# Redesigning a minibinder against a bacterial gamma-butyrobetaine hydroxylase-like N-terminal domain-containing protein

Target sequence: MGDHRVHTFQIRLSTNELAPEDLTGMVGASNDPTEPIDIRYDNSNARLEIDWADGVTSVYRYEFLRWECPCAHCAGEMGIPGQLQFVTELAPEQYVLSGIQVVGHYAVRPTWSDGHDTGIYAFARLRRISDRARDDLRSDRPAGTKEPVKGPA

Starting binder, 88 residues: RRLRLEILEQDDDGRPRPDRVFLASNRENLIVWYRRRDGLRRFVFPLPEEFRRFNEPSLDATVRIEDDGERVTVRVTVDGEEQVQTRQ

Modelled complex:
């Protein structure tokens, strides 16, 4: 009742001829399995839900997402191992979601309660890990513990 | 071709909240994400055919988002033509 909000933007869309990301033109009114329609977060159950344009819904425990963090520190880069491979258990504040932002048209960036916010999860990546997220939901792992190493085939 | 979205002006009803509205575009659509307490709402507006098909190099638009606590209404105006979507 008192939370009426108005936002107004004047914007300009422009094209240039030497674009490196031709994929931006491929999104439309389509059944694209990597295009999200809705993103919901349920803090009571610590889960993120994504409805995709192809009609599939993916569900991700926050803990699973934190283990899957793609940032250079957590996952490593250029042959340097990431810090999470040396960790066997996460502290609870590492997988409590405190915020989430959309990045461009292709990703989200969660903020965790420990202040970690450097992971940019592309929608294509989120769709790619969806089956493992479903398997994670069905597992009996103790809270905070790492998924068994047989995740990828 | 690379598509670029620039914010020329922004007016947030005296309460700037850059973490509530996310604007993005591809060559076919303008995409507006709005953050509510329980998640993000996506609004998709087709771009004018002149921009999509006929290589118009740029377009300007006004995007207005109103959240009355019950529903979110997004209005996109290009060259005096308005598109409106409302969601809960």
């Amino acid at each position: 009742m008192g939370d009426h909000r108005v936002h107004t933007f004047q914007i300009r869309l422009s094209t240039n001829e030497l674009a490196p990301e031709d994929l931006t033109g491929m999104v439309g009114a389509s059944n694209d399995p990597t295009e999200p329609i809705d993103i919901r977060y349920d803090n009571s159950n610590a889960r993120l839900e994504i409805d995709w344009a192809d009609g599939v819904t993916s569900v991700y425990r926050y803990e699973f997402l934190r283990w899957e963090c793609p940032c250079a520190h957590c996952a490593g880069e250029m042959g340097i191992p990431g810090q999470l491979q040396f960790v066997t258990e996460l502290a609870p504040e590492q997988y409590v979601l405190s915020g989430i932002q959309v990045v461009g048209h292709y990703a989200v960036r969660p903020t965790w309660s420990d202040g970690h916010d450097t992971g940019i999860y592309a929608f294509a990546r989120l769709r790619r890990i969806s089956d493992r997220a479903r398997d994670d939901l069905r597992s009996d792992r103790p809270a905070g513990t790492k998924e068994p190493v047989k995740g990828p085939a | 071709r690379r598509l670029r979205l620039e914010i020329l002006e922004q007016d947030d009803d005296g309460r700037p909240r850059p973490d509530r509205v996310f604007l993005a575009s591809n060559r076919e659509n303008l995409i507006v994400w709005y953050r509510r307490r329980d998640g993000l709402r996506r609004f998709v507006f087709p771009l004018p055919e002149e921009f999509r098909r006929f290589n118009e190099p740029s377009l300007d638009a006004t995007v207005r988002i109103e959240d009355d606590g019950e529903r979110v209404t997004v209005r996109v105006t290009v060259d005096g033509e308005e598109q409106v979507q409302t969601r809960q």

In the starting model, binder strands 1 and 5 formed backbone hydrogen bonds along either side of the target's N-terminal strand, which runs from R5 to T15. Binder strands 3 and 4 met a second region, around target I39, Y41, I100 and V102. All structures here were predicted, and every verdict on binding was computed from them rather than measured.

## L40F

Binder L40, on strand 4, made a backbone hydrogen bond with target I39 and rested against target I39 and I100. Modeled with phenylalanine here, the binder appeared to bind better, and L40F was carried forward.

F40 kept those contacts and also reached target Y41, Q101 and V102, while binder R35 gained hydrogen bonds to Y41 and the I100 backbone. The larger ring probably filled this mostly hydrophobic patch more completely.

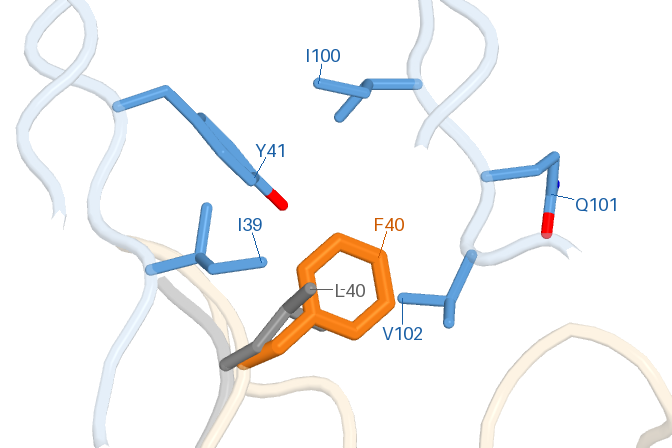
L40F beside target I39, Y41, I100, Q101 and V102, with the old side chain gray, the new one orange and target residues blue. Throughout, dashed lines are the polar contacts of just the one model drawn; the text follows the consensus of the predictions, so the two can differ.

## R27F

Binder R27, in the loop after strand 2, lay against target L23. Following R27F, predicted binding was essentially unaltered, and the change was set aside.

F27 touched the same leucine, and binder R1 lost a salt bridge to target E17. The ring may have offered little beyond what the arginine's hydrocarbon stem already supplied.

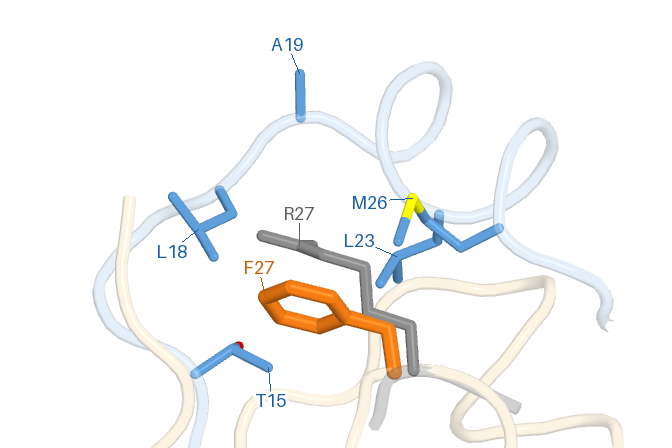
R27F with target T15, L18, A19, L23 and M26.

## E9F

Binder E9, on strand 1, touched target Q10 and paired with its backbone. The modeled grip of the E9F variant neither tightened nor loosened, so E9 stayed.

F9 of the binder made the same contacts, although binder T62 lost its hold on Q10. Backbone pairing can accommodate many side chains, which may explain the tolerance.

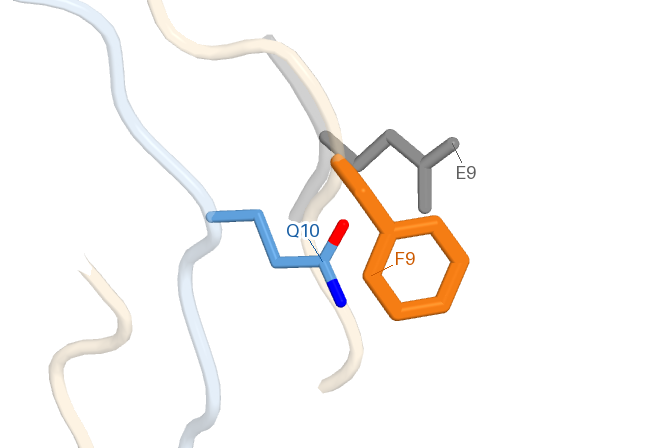
E9F next to target Q10.

## R1I

Binder R1, at the N-terminus, formed a salt bridge with target E17. What was modeled here was R1I, which appeared to leave binding unaffected and was not kept.

The isoleucine touched target T15 instead. A salt bridge at an exposed chain end competes with water and was probably worth little.

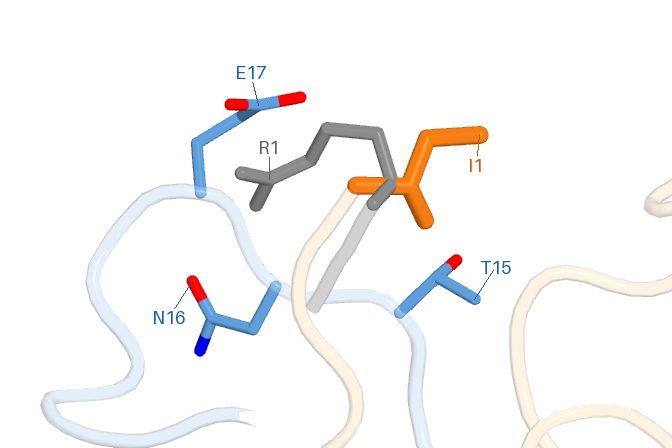
R1I near target T15, N16 and E17.

## E28Y

Binder E28, in the loop between strands 2 and 3, only grazed target L23, T24 and G25. Following E28Y, predicted binding was enhanced, and L40F/E28Y became the best design so far.

Y28 itself only brushed target G25, so its direct contacts did not explain the gain. Elsewhere, binder R41 and V44 gained contacts with target D38 and G28, respectively. Replacing a charge with a ring may have helped the binder settle against this target loop.

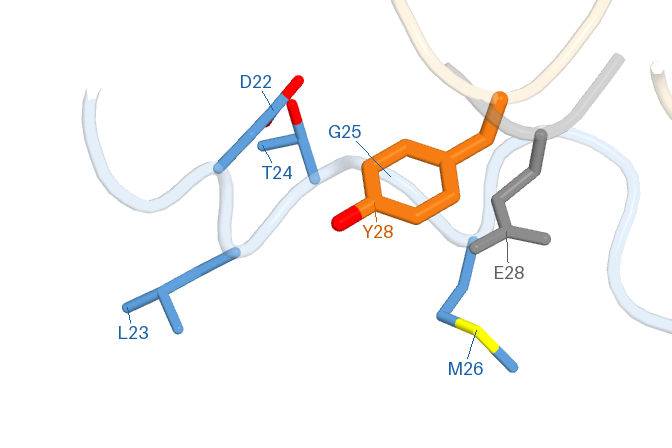
E28Y alongside target D22, L23, T24, G25 and M26.

## R20A

Binder R20, in the loop before strand 2, leaned on target R5 and H7, despite sharing a positive charge with R5. The R20A variant's computed grip loosened, and the arginine was retained.

A20 hardly reached H7, and binder W33 lost a hydrogen bond to the target G104 backbone. The long side chain's packing apparently outweighed any repulsion.

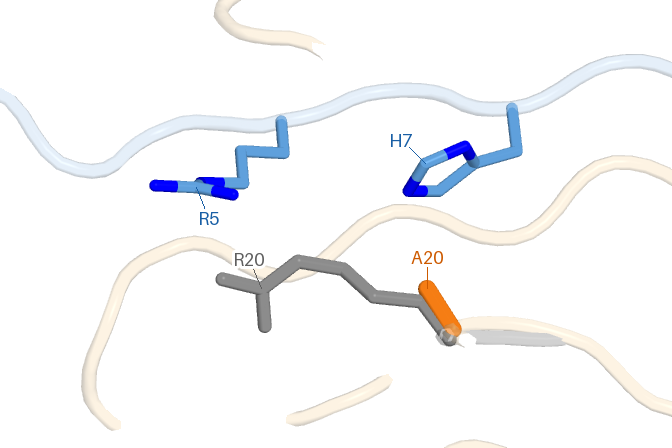
R20A with target R5 and H7.

## I65V

Binder I65, on strand 5, paired with the backbone of target H7 and touched the side chains of target H7 and F9. The modeled I65V change appeared to enhance binding, making L40F/E28Y/I65V the best design so far.

V65 kept only the backbone pairing, but binder V63 now met target F9, and binder N26 met target H105. Valine suits a strand well, and its smaller size may have let neighboring residues fit more closely.

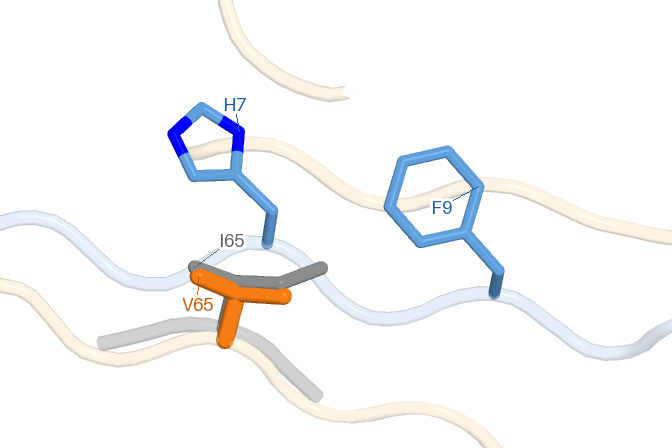
I65V beside target H7 and F9.

## D11Q

Binder D11, on strand 1, was hydrogen-bonded to target T8, backbone to backbone. After D11Q, computed binding was much the same, and the change was dropped.

Q11 preserved that pairing and added nothing, suggesting that the main chain did the work here.

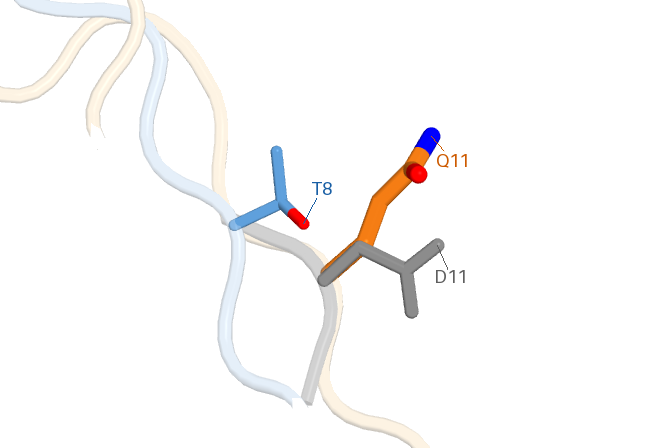
D11Q next to target T8.

## L23E

Binder L23, on strand 2, sat against the ring of target F9. The predicted grip of the L23E variant loosened greatly, so the leucine stayed.

The binder shifted, leaving E23 against target H105, while binder V21 and A24 lost contact with target H7 and G104. A carboxylate is costly to strip of water and was probably a poor partner for the nonpolar F9.

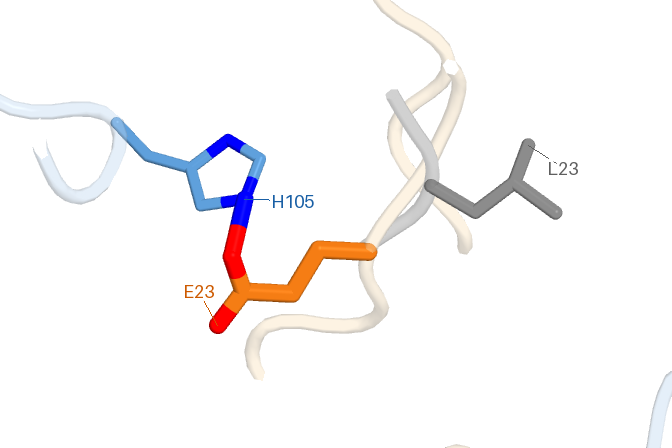
L23E with target H105, the old binder laid onto the new pose.

## R37P

Binder R37, in the turn between strands 3 and 4, made only glancing contact with target Y41. Proline at this position appeared to leave modeled binding unaffected and was not adopted.

P37 remained just as peripheral, though binder R35 lost its hydrogen bond to Y41. The turn seemed able to accept a rigid residue without benefiting from it.

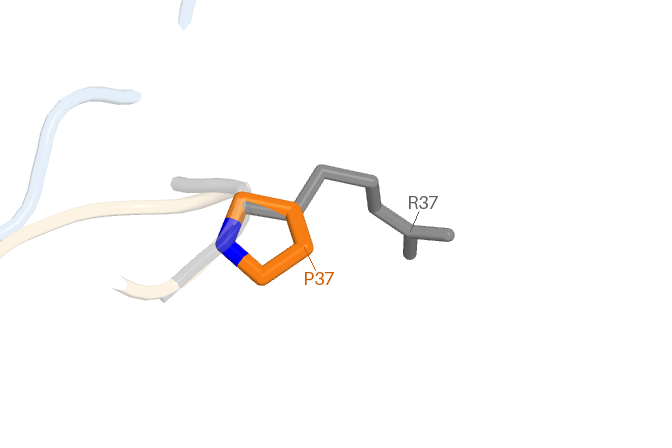
R37P, with no target residue close enough to be drawn.

## Y28E

In the best design so far, binder Y28 lay against target G25 and M26. Following Y28E, predicted binding was sharply reduced, and the tyrosine was kept.

E28 made no lasting contact. Binder W33 and R42 lost hydrogen bonds to the backbone of target G104 and H105, and binder R41 lost its salt bridge to target D38. Both comparisons at this position thus favored tyrosine, perhaps because a ring can rest on the target loop whereas glutamate prefers water.

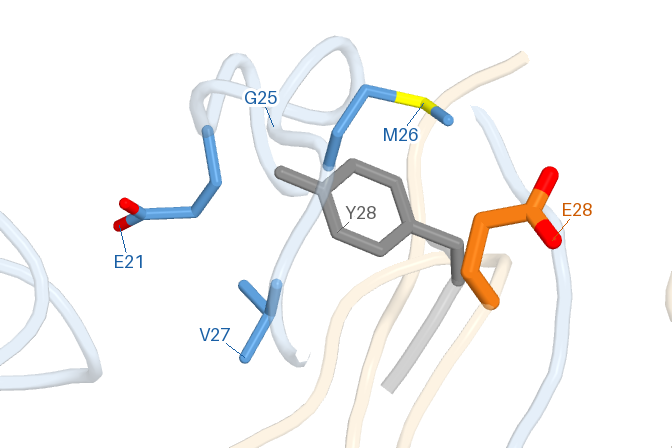
Y28E near target E21, G25, M26 and V27.

## W33L

Binder W33, on strand 3, nestled against target I39, V102 and F123 and hydrogen-bonded to the G104 backbone. The W33L variant's modeled grip loosened substantially, and W33 remained.

L33 had no consistent partner, and binder A24, N26 and I31 lost their contacts around target G104 and H105. Leucine is hydrophobic too, but it lacks tryptophan's reach and ring NH, which probably anchored this region together.

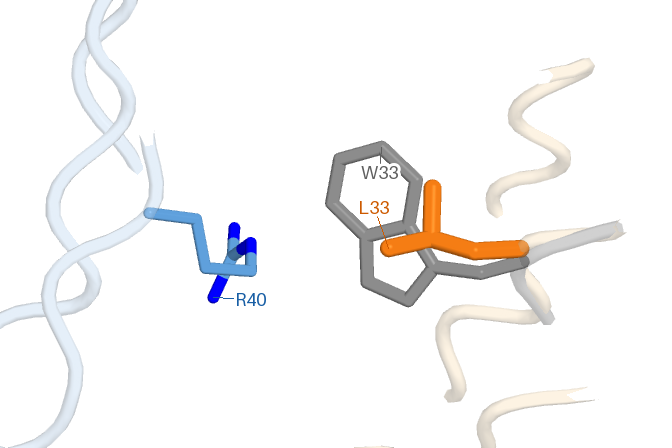
W33L with target R40, the old binder laid onto the new pose.

## E56P

Binder E56, in the loop leading into strand 5, skimmed target T15. What was modeled next was E56P, which appeared to make little difference to binding and was not retained.

P56 also skimmed T15. Binder P57 lost its backbone bond to that residue, while binder F51 gained contact with target S14. These shifts at the end of the paired strands may have offset each other.

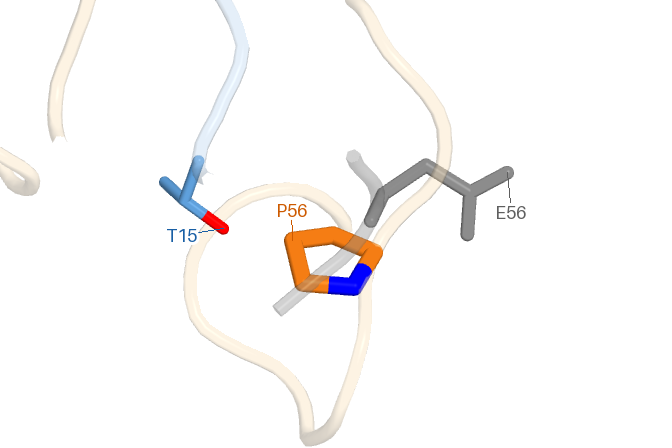
E56P beside target T15.

## R41A

Binder R41, on strand 4, lay against target D38 and formed a salt bridge with it. Following R41A, predicted binding was about the same, and the best design so far stood.

A41 scarcely touched target I37 and D38. As at the N-terminus, the charge pair seemed dispensable, possibly because water could satisfy the freed partner.

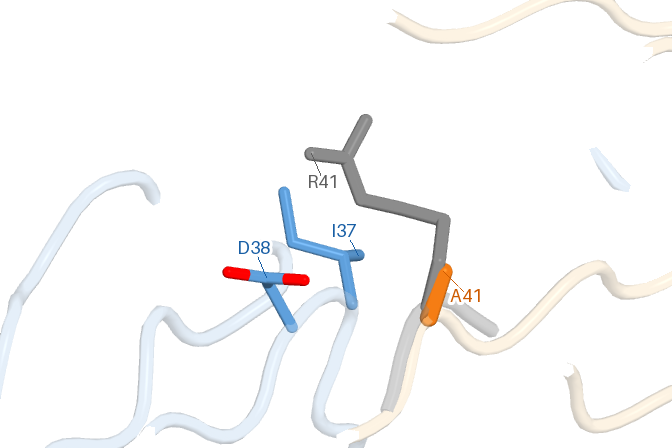
R41A with target I37 and D38.

## S58N

Binder S58, on strand 5, touched target S14. The computed grip of the S58N variant was neither tighter nor looser, so serine stayed.

N58 made only light contact with target R12, L13 and S14, and binder D13 gained contact with target V6. One small polar residue apparently served as well as another.

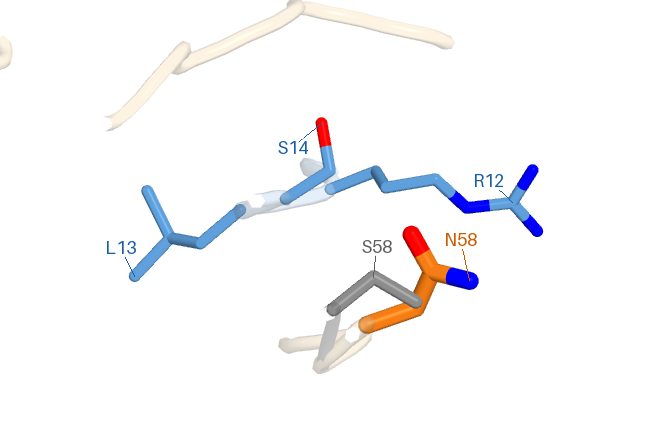
S58N alongside target R12, L13 and S14.

## V21Q

Binder V21, on strand 2, fitted against target H7 and F9. Modeled with glutamine here, the design appeared to bind far more weakly, and the change was rejected.

Q21 found no stable contact, and neighboring binder F22 lost target V102. A flexible polar side chain probably could not replace valine's compact, nonpolar fit against the two rings.

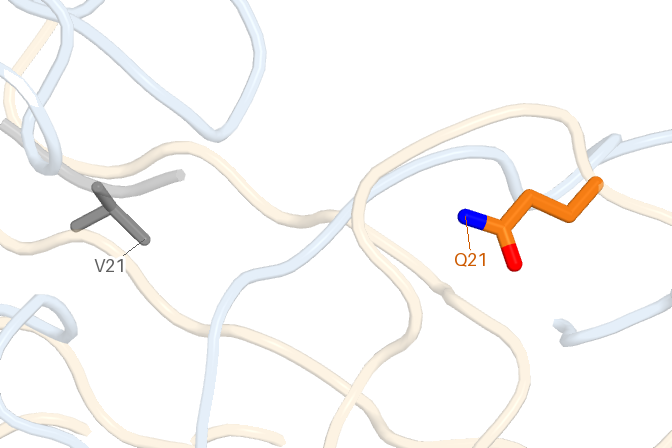
V21Q, with the old binder laid onto the new pose and no target residue close enough to be drawn.

## G39P

Binder G39, at the start of strand 4, lay in loose contact with target I39, R40 and Y41. Following G39P, predicted binding was greatly reduced, and glycine was kept.

P39 had no persistent contact. The binder moved, bringing its R36 near target D3 and R5, and its A24 and N26 lost target H105. Proline restricts the backbone and lacks an amide hydrogen, so it probably disrupted the stretch where binder D38 and F40 paired with the target.

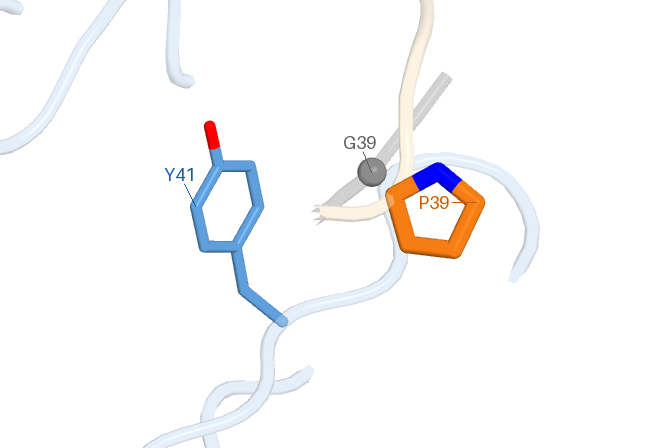
G39P with target Y41, the old binder laid onto the new pose.

## L40F/E28Y/I65V

The best design overall carried L40F/E28Y/I65V. It was predicted to bind far better than the starting design, with a confidently modeled interface.

Final sequence: RRLRLEILEQDDDGRPRPDRVFLASNRYNLIVWYRRRDGFRRFVFPLPEEFRRFNEPSLDATVRVEDDGERVTVRVTVDGEEQVQTRQ

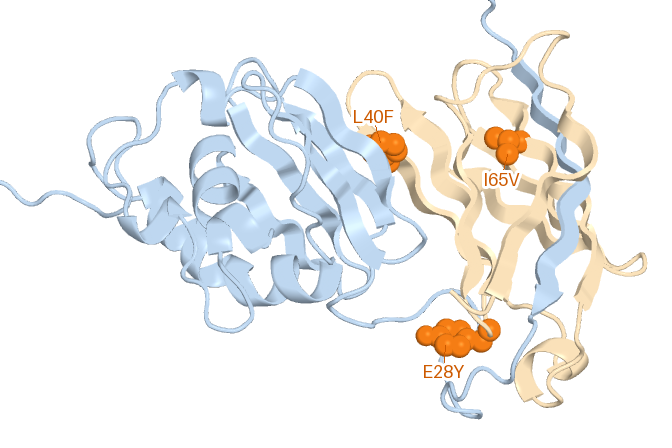
The whole final complex, with the target pale blue, the binder pale orange and the side chains that differ from the start as orange spheres.

## What this target wants from a binder

The predictions favored a binder that paired strands 1 and 5 with the target's N-terminal strand and covered that strand's hydrophobic side chains. Around target H7 and F9, they favored nonpolar V21 and L23 on the binder, with valine preferred to isoleucine at 65. Binder R20 did better than alanine despite the nearby positive charge.

At the second region, the models favored binder aromatics: F40 against the target surface formed by I39, Y41 and I100 to V102, and W33 against target I39, V102 and F123, with its hydrogen bond to G104. Binder Y28 was preferred to glutamate beside target G25 and M26, and glycine to proline at binder position 39.

The changes to avoid, by these predictions, were polar or charged replacements at binder positions 21 and 23, glutamate at 28, shrinking R20 or W33, and proline at 39. The substitutions tried at binder positions 1, 9, 11, 27, 37, 41, 56 and 58 hardly moved predicted binding, even when a salt bridge disappeared. Overall, the models favored close packing on an intact strand framework more than peripheral charge pairs.